# Mutating a nanobody against a Pichiaceae ubiquitin-like domain

The target was a ubiquitin-like domain-containing protein from Pichiaceae, possibly just one domain of it.

Target sequence: MVEITIRSLTGRSIPVEIDLQQRVSDLKEVVEVKEGIPPAQQRFLFTGRQLDDDKTLAECGVANGSDLHLVLSLRGGML

Starting nanobody (VHH): QVQLQESGGGLVQPGGSLRLSCAASGTSSSINFMGWYRQAPGKERELVASISSRDRINYAESVEGRFTISRDNVKNTLYLQMNSLKPEDTAMYYCRDLFTKSWGQGTQVTVSS

The two are predicted to dock like this:
């Protein structure tokens, strides 16, 4: 387990404990429990790139102490 | 707090199968976000399989196609069906609640000819 920080555009910082072997989609479910934001509305930016749901956090280069930026999408899919 | 109790480990020949169970009990709610981990001697625990609260399932590359995670919400039980077992699968296997961070005590799986 490592601790990462999710930073919102509003300046909020959300500490999250997660295993780097888990995927970005798993991180979105953890954030949903903490913040009430549906995974479909969550987009994570790290090192200038949007993270893909199917990648592990380790594959994205996320490590202990990493800062991820959360950007909210009003439409996570088609509707 | 959730209490987790693994069972189903044992000694099996290469190519064999085992089914692990993880029973959840205590004052906490159901098994919503769960994983199976394993630890071989001298190695770190590694995530083998997970099932999310939205029923998304993920496997480590080394076990994909051979292992199947499932859960029974009526029995509050998590399962790991392990087929085509290899000596490399020898480890202590743990279930984990990924929201509460709780660990089970582990069940030994030994694959040896």
């Amino acid at each position: 387990m490592v601790e990462i920080t999710i930073r919102s555009l509003t300046g909020r910082s959300i500490p999250v404990e997660i295993d780097l072997q888990q995927r970005v989609s798993d991180l979105k479910e953890v954030v949903e429990v903490k913040e009430g934001i549906p995974p479909a509305q969550q987009r994570f930016l790290f090192t200038g790139r949007q993270l893909d749901d199917d990648k592990t956090l380790a594959e994205c280069g996320v490590a202990n102490g990493s800062d991820l930026h959360l950007v909210l999408s009003l439409r996570g899919g088609m509707l | 707090q959730v209490q987790l109790q693994e069972s189903g480990g044992g000694l099996v020949q290469p190519g064999g199968s085992l089914r692990l169970s993880c029973a959840a009990s205590g004052t906490s709610s159901s098994i919503n976000f769960m994983g199976w981990y394993r630890q071989a001697p001298g190695k770190e625990r590694e995530l083998v399989a997970s099932i999310s609260s939205r029923d998304r399932i993920n496997y480590a590359e080394s076990v994909e196609g051979r292992f199947t995670i499932s859960r029974d919400n009526v029995k509050n039980t998590l399962y790991l069906q392990m087929n085509s077992l290899k000596p490399e699968d020898t480890a202590m296997y743990y279930c984990r609640d990924l929201f509460t961070k709780s660990w089970g005590q582990g069940t030994q799986v030994t694959v040896s000819s």

All structures were modelled, and every effect on binding was predicted from those models rather than measured. Numbering runs sequentially along each chain, not by an antibody scheme.

The starting nanobody lay against a largely acidic helix and the neighbouring loop and strand. In CDR2, S52 and S53 hydrogen-bonded to target E29, R54 formed a salt bridge with target E32, R56 bonded to target S25, and N58 and Y59 held target R23. F33 in CDR1 rested against target D26. CDR3 reached target M1, E17 and V33, while framework Y37 and L47 met the target's D19–Q22 loop.

Each step mutated the incumbent, the best design so far, and was compared with it.

## Step 1

F33->N with R56->L gave a much poorer predicted binder. The nanobody gave up an aromatic ring against target D26 and a hydrogen-bond donor to target S25. The variant could not be placed reliably, and neither mutation could be blamed separately.

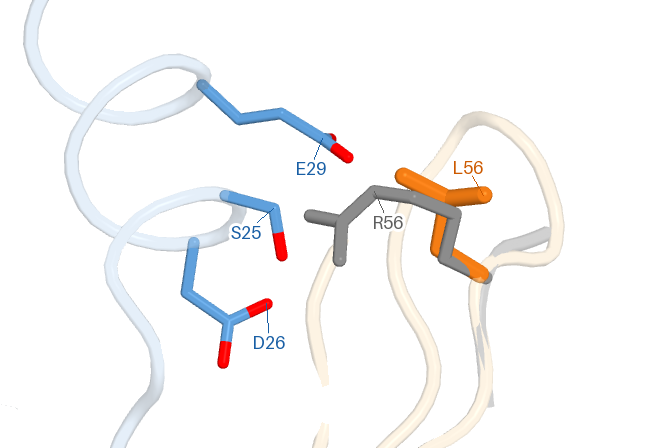
R56->L near target S25, D26 and E29, with the variant overlaid on the earlier pose (old side chain gray, new orange, target residues blue). Only one of the repeated predictions is pictured each time, with dashes for its possible hydrogen bonds; some don't hold up in repeat predictions, and the text doesn't count them.

## Step 2

Predicted binding was also far poorer after S52->K and R96->I. Serine had bonded to target E29, and arginine had lain against target M1. Lysine complements glutamate in charge but may have been too long for this site, although no dependable pose emerged to show it.

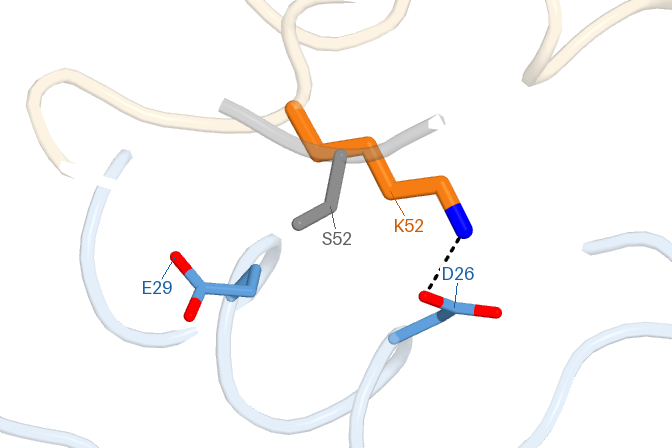
S52->K beside target D26 and E29.

## Step 3

R54->Y left predicted binding about the same, and the incumbent stayed. Tyrosine kept arginine's contact with target E29 and P39 and replaced the salt bridge to target E32 with a hydrogen bond. A large side chain with a polar tip apparently served without a positive charge.

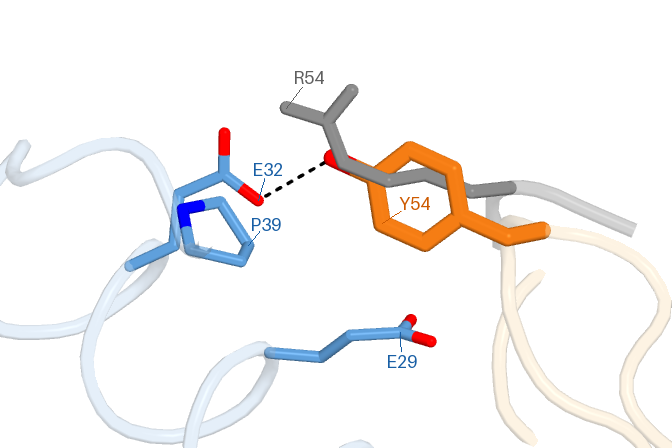
R54->Y among target E29, E32 and P39.

## Step 4

R56->Q plus R96->V made an equally good predicted binder, or nearly so, and was not kept. Glutamine lost the bond to target S25 and only grazed the helix, while valine made no lasting contact. Nanobody Y37 and L47 settled against target M1 and D19, respectively, perhaps compensating.

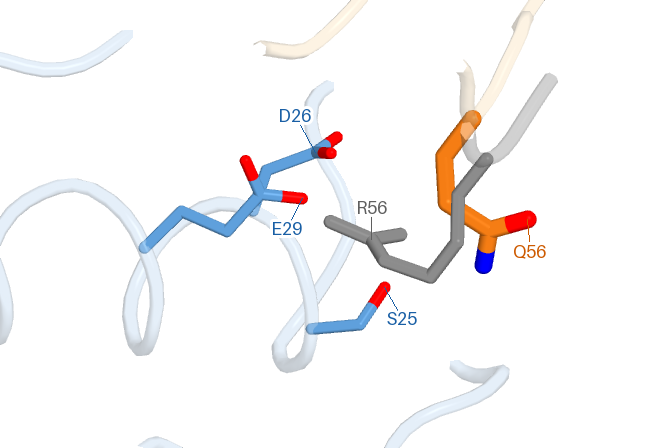
R56->Q near target S25, D26 and E29.

## Step 5

The F33->L, R96->D variant was a poorer predicted binder. It shrank the side chain against target D26 and reversed the charge beside target M1, on a surface already rich in acids. Either could have hurt, and the pose was too uncertain to tell.

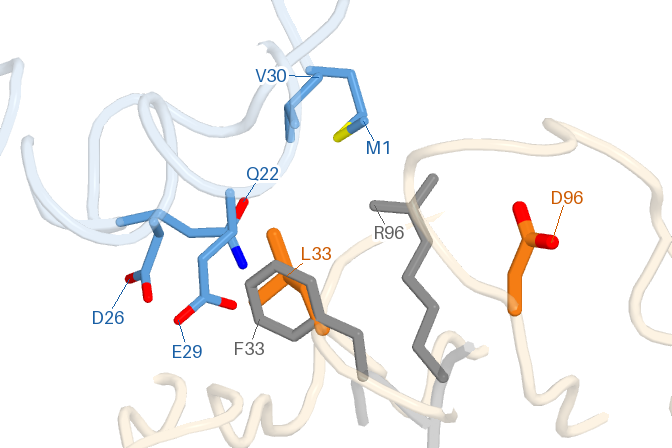
F33->L and R96->D with target M1, Q22, D26, E29 and V30.

## Step 6

Combining S53->V and F99->Y produced a poorer predicted binder. Serine had bonded to target E29 through both backbone and hydroxyl, and valine lacks that hydroxyl. Tyrosine added one to the ring that had touched nonpolar target V33. Both were plausible mismatches, but no clear binding mode was found.

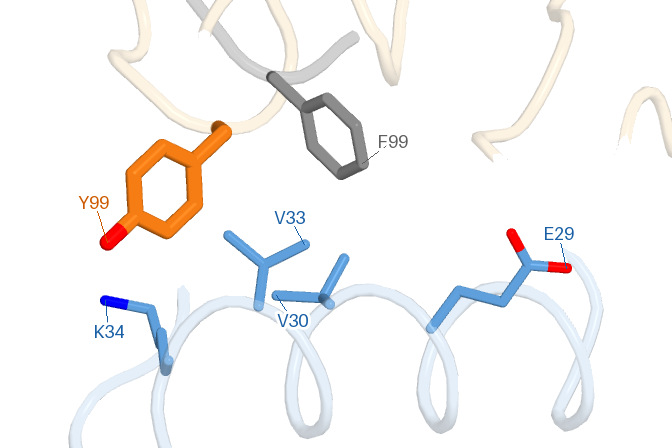
F99->Y near target E29, V30, V33 and K34.

## Step 7

R56->Y alone made the nanobody a poorer predicted binder. Arginine had lain along target S25 and bonded to it, whereas the tyrosine variant had no settled position. Since glutamine had been tolerated in step 4, the stiff, bulky ring was a likelier cause than the lost charge alone.

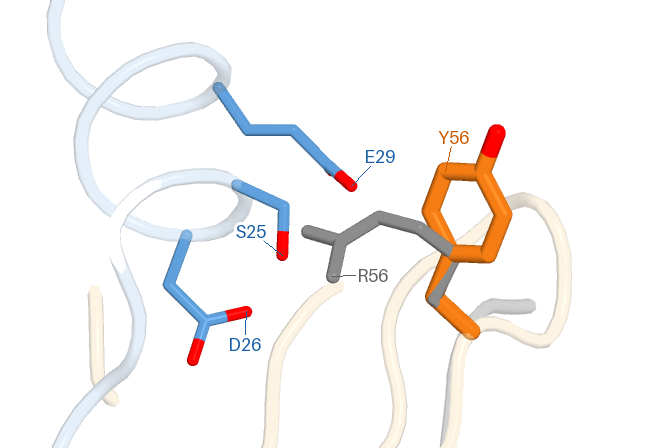
R56->Y by target S25, D26 and E29, with the variant overlaid on the earlier pose.

## Step 8

With N58->I, the design was again a poorer predicted binder. Asparagine had touched and hydrogen-bonded to target R23. Isoleucine's side chain cannot form such a bond, which may explain the result, though its own contacts were unresolved.

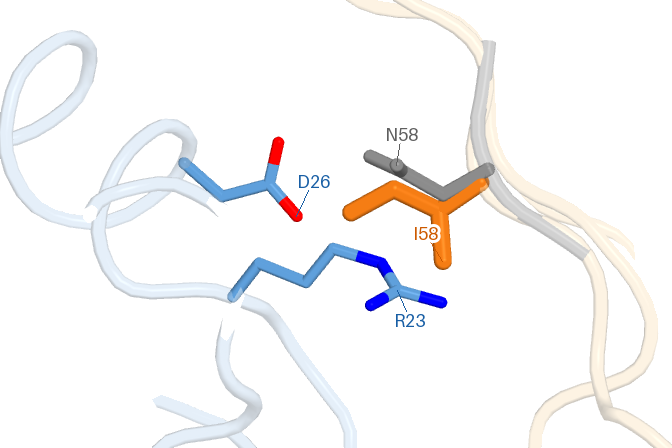
N58->I near target R23 and D26, superimposed on the earlier pose.

## Step 9

S52->D together with N58->I yielded a poorer predicted binder, with no trustworthy pose. Aspartate put a negative charge where serine had bonded to target E29, inviting repulsion. However, N58->I had been harmful by itself, so aspartate's share was unknown.

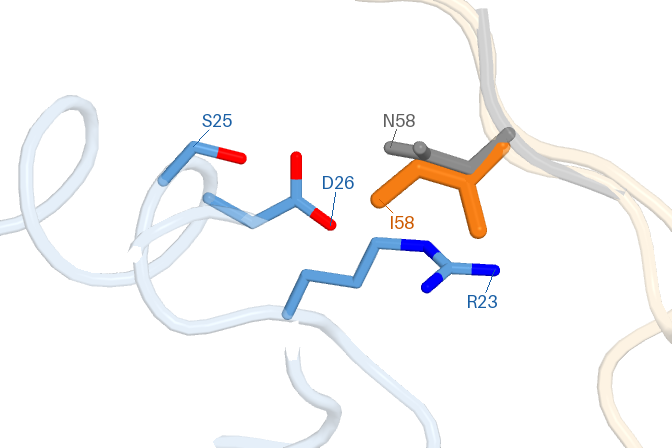
N58->I with target R23, S25 and D26, the variant laid over the earlier pose.

## Step 10

A poorer predicted binder came from R56->Q and Y59->W. The original residues had bonded to target S25 and R23, tyrosine through its backbone. Glutamine's tolerance in step 4 cast suspicion on the larger tryptophan, but its partner mutation differed there, and this variant's placement remained uncertain.

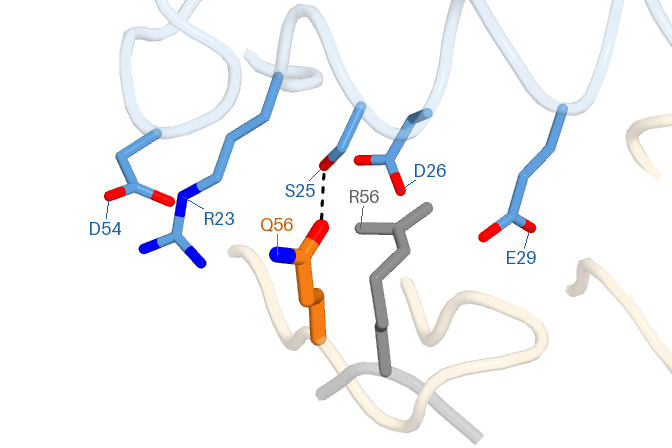
R56->Q with target R23, S25, D26, E29 and D54.

## Step 11

F33->E on its own gave a far poorer predicted binder. A carboxylate replaced the ring against target D26, itself acidic. Lost surface contact and charge repulsion could both have contributed, although the modelling offered no firm pose.

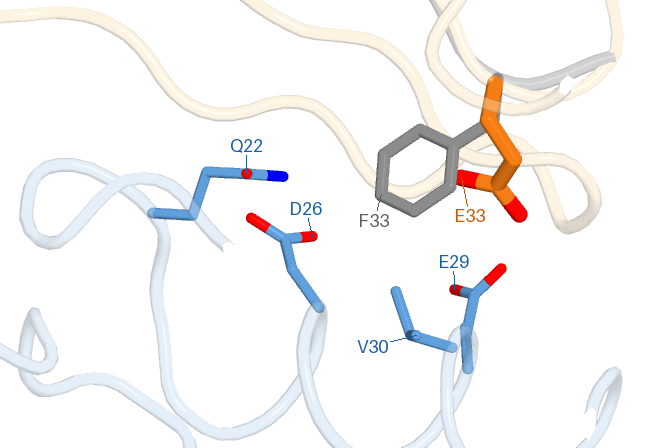
F33->E near target Q22, D26, E29 and V30, overlaid on the earlier pose.

## Step 12

Pairing F33->L with Y59->S resulted in a poorer predicted binder whose position was unclear. Leucine offered target D26 less surface than phenylalanine. Serine could in principle keep the backbone bond to target R23, but the tyrosine ring may have supported that stretch of CDR2. The two effects could not be separated.

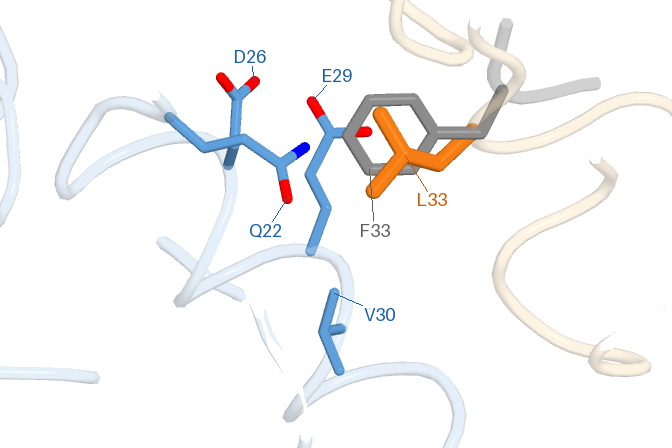
F33->L among target Q22, D26, E29 and V30.

## Step 13

F99->I with K101->E produced a better predicted binder, which became the incumbent. Phenylalanine had touched target V33; isoleucine met both V30 and V33, a natural match of branched nonpolar side chains. Lysine had rested against target M1 and E17. Glutamate stayed against E17 and bonded to its backbone, despite bringing like charges close.

Elsewhere, nanobody F33 extended its contact to target E29 and V30, and Y37 reached target M1. L47 and N58 no longer lay against target Q21 and R23, respectively. The gain belonged to the pair, since neither mutation was tried alone.

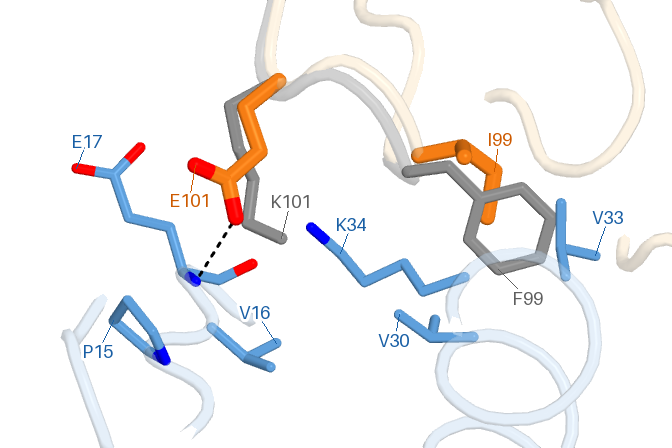
K101->E and F99->I with target P15, V16, E17, V30, V33 and K34, the old binder laid onto the new pose.

## Step 14

Adding L98->V gave a better predicted binder again, and it was carried forward. Leucine had brushed target Q22 and V30, while valine brushed only V30. These faint contacts did not explain the gain; the smaller residue may have let CDR3 sit more comfortably.

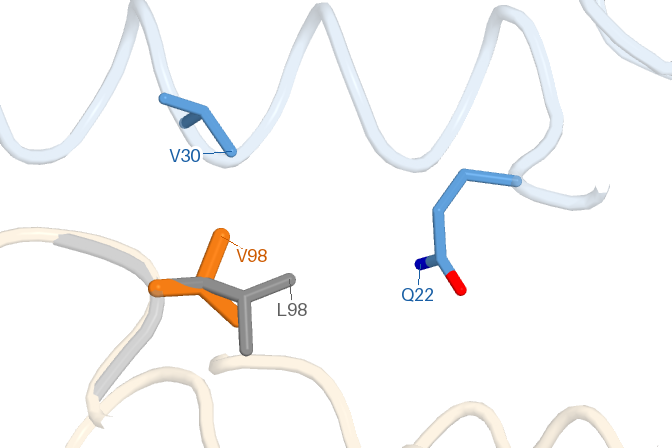
L98->V near target Q22 and V30.

## Step 15

After S52->T and N58->H, the design was neither a clearly better nor a poorer predicted binder, so the incumbent remained. Threonine kept the bond to target E29 and added contact with D26 and E29. Histidine lost the bond that asparagine by then made to target D26 and only skimmed target Q21 and Q22. Nanobody F33 traded target E29 for Q22, and I99 lost a backbone bond to target K34. Gains and losses seemed to cancel.

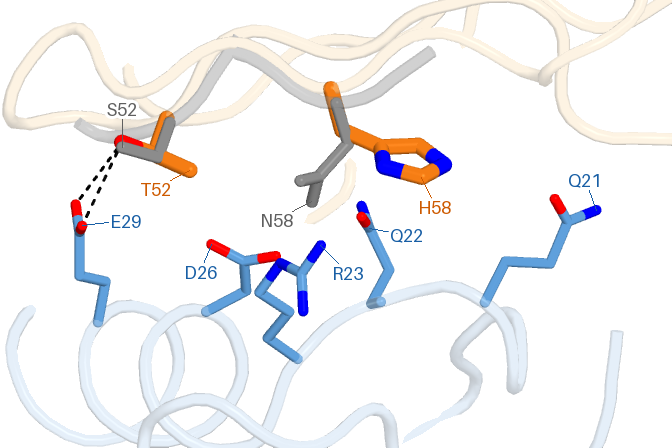
S52->T and N58->H with target Q21, Q22, R23, D26 and E29.

## Step 16

E101->L made a much poorer predicted binder, with no reliable pose. Leucine removed the like-charge pairing with target E17, but also the side chain's ability to bond to that residue's backbone. As lysine had been workable here too, the site appeared to favor a long polar residue.

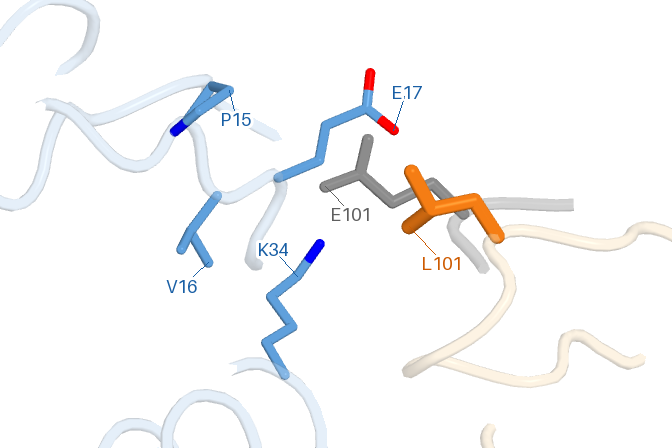
E101->L near target P15, V16, E17 and K34.

## Step 17

F33->K left the nanobody a far poorer predicted binder. The ring had covered target D26, E29 and V30, and the lysine variant could not be positioned with any certainty. Either charge had now proved costly here, suggesting that the broad nonpolar face mattered more than pairing with the nearby acids.

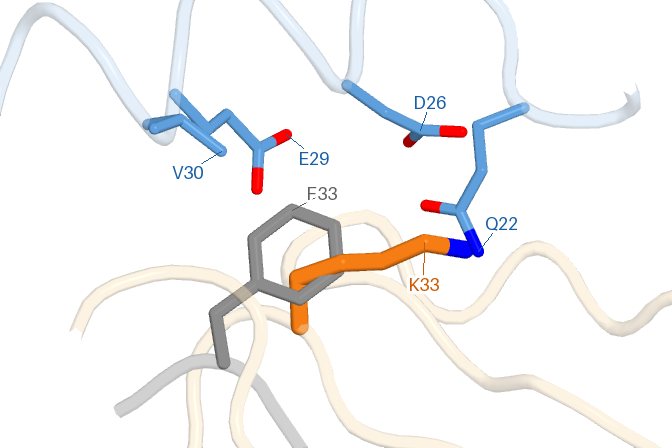
F33->K among target Q22, D26, E29 and V30.

## What the target wants

The best design came from step 14 and carried L98->V, F99->I and K101->E. It was a far better predicted binder than the start, though its modelled interface was only moderately certain.

Final sequence: QVQLQESGGGLVQPGGSLRLSCAASGTSSSINFMGWYRQAPGKERELVASISSRDRINYAESVEGRFTISRDNVKNTLYLQMNSLKPEDTAMYYCRDVITESWGQGTQVTVSS

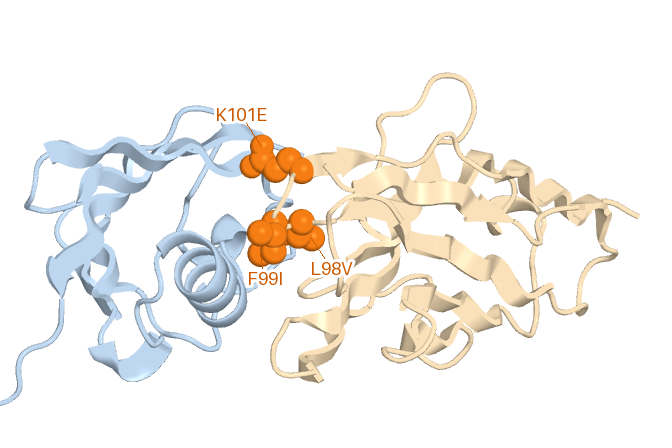
The final complex, with the target pale blue, the binder pale orange and side chains that differ from the start as orange spheres.

The predictions favored phenylalanine at nanobody position 33, covering target D26, E29 and V30. Every variant that replaced it fared worse, although only the charged replacements were tested alone. They also favored small hydroxyl residues at nanobody positions 52 and 53 to bond with target E29, with threonine tolerated at 52 in one pairing.

Nanobody position 54 accepted arginine or tyrosine toward target E32. In the final model, nanobody R56 formed salt bridges with target D26 and E29, and R96 with target E17, though the two arginines had been replaceable together in the starting design. Position 58 suited a polar residue such as asparagine.

In CDR3, the predictions favored valine at 98 and the combination of isoleucine at 99, against target V30 and V33, with glutamate at 101, bonded to the target E17 backbone. Framework Y37 and W103 rested against target M1, but were never mutated.

The clearest things to avoid were a charge at nanobody position 33, tyrosine at 56, isoleucine at 58 and leucine at 101. On this acidic surface, shape and hydrogen bonding appeared to guide predicted binding better than charge matching alone.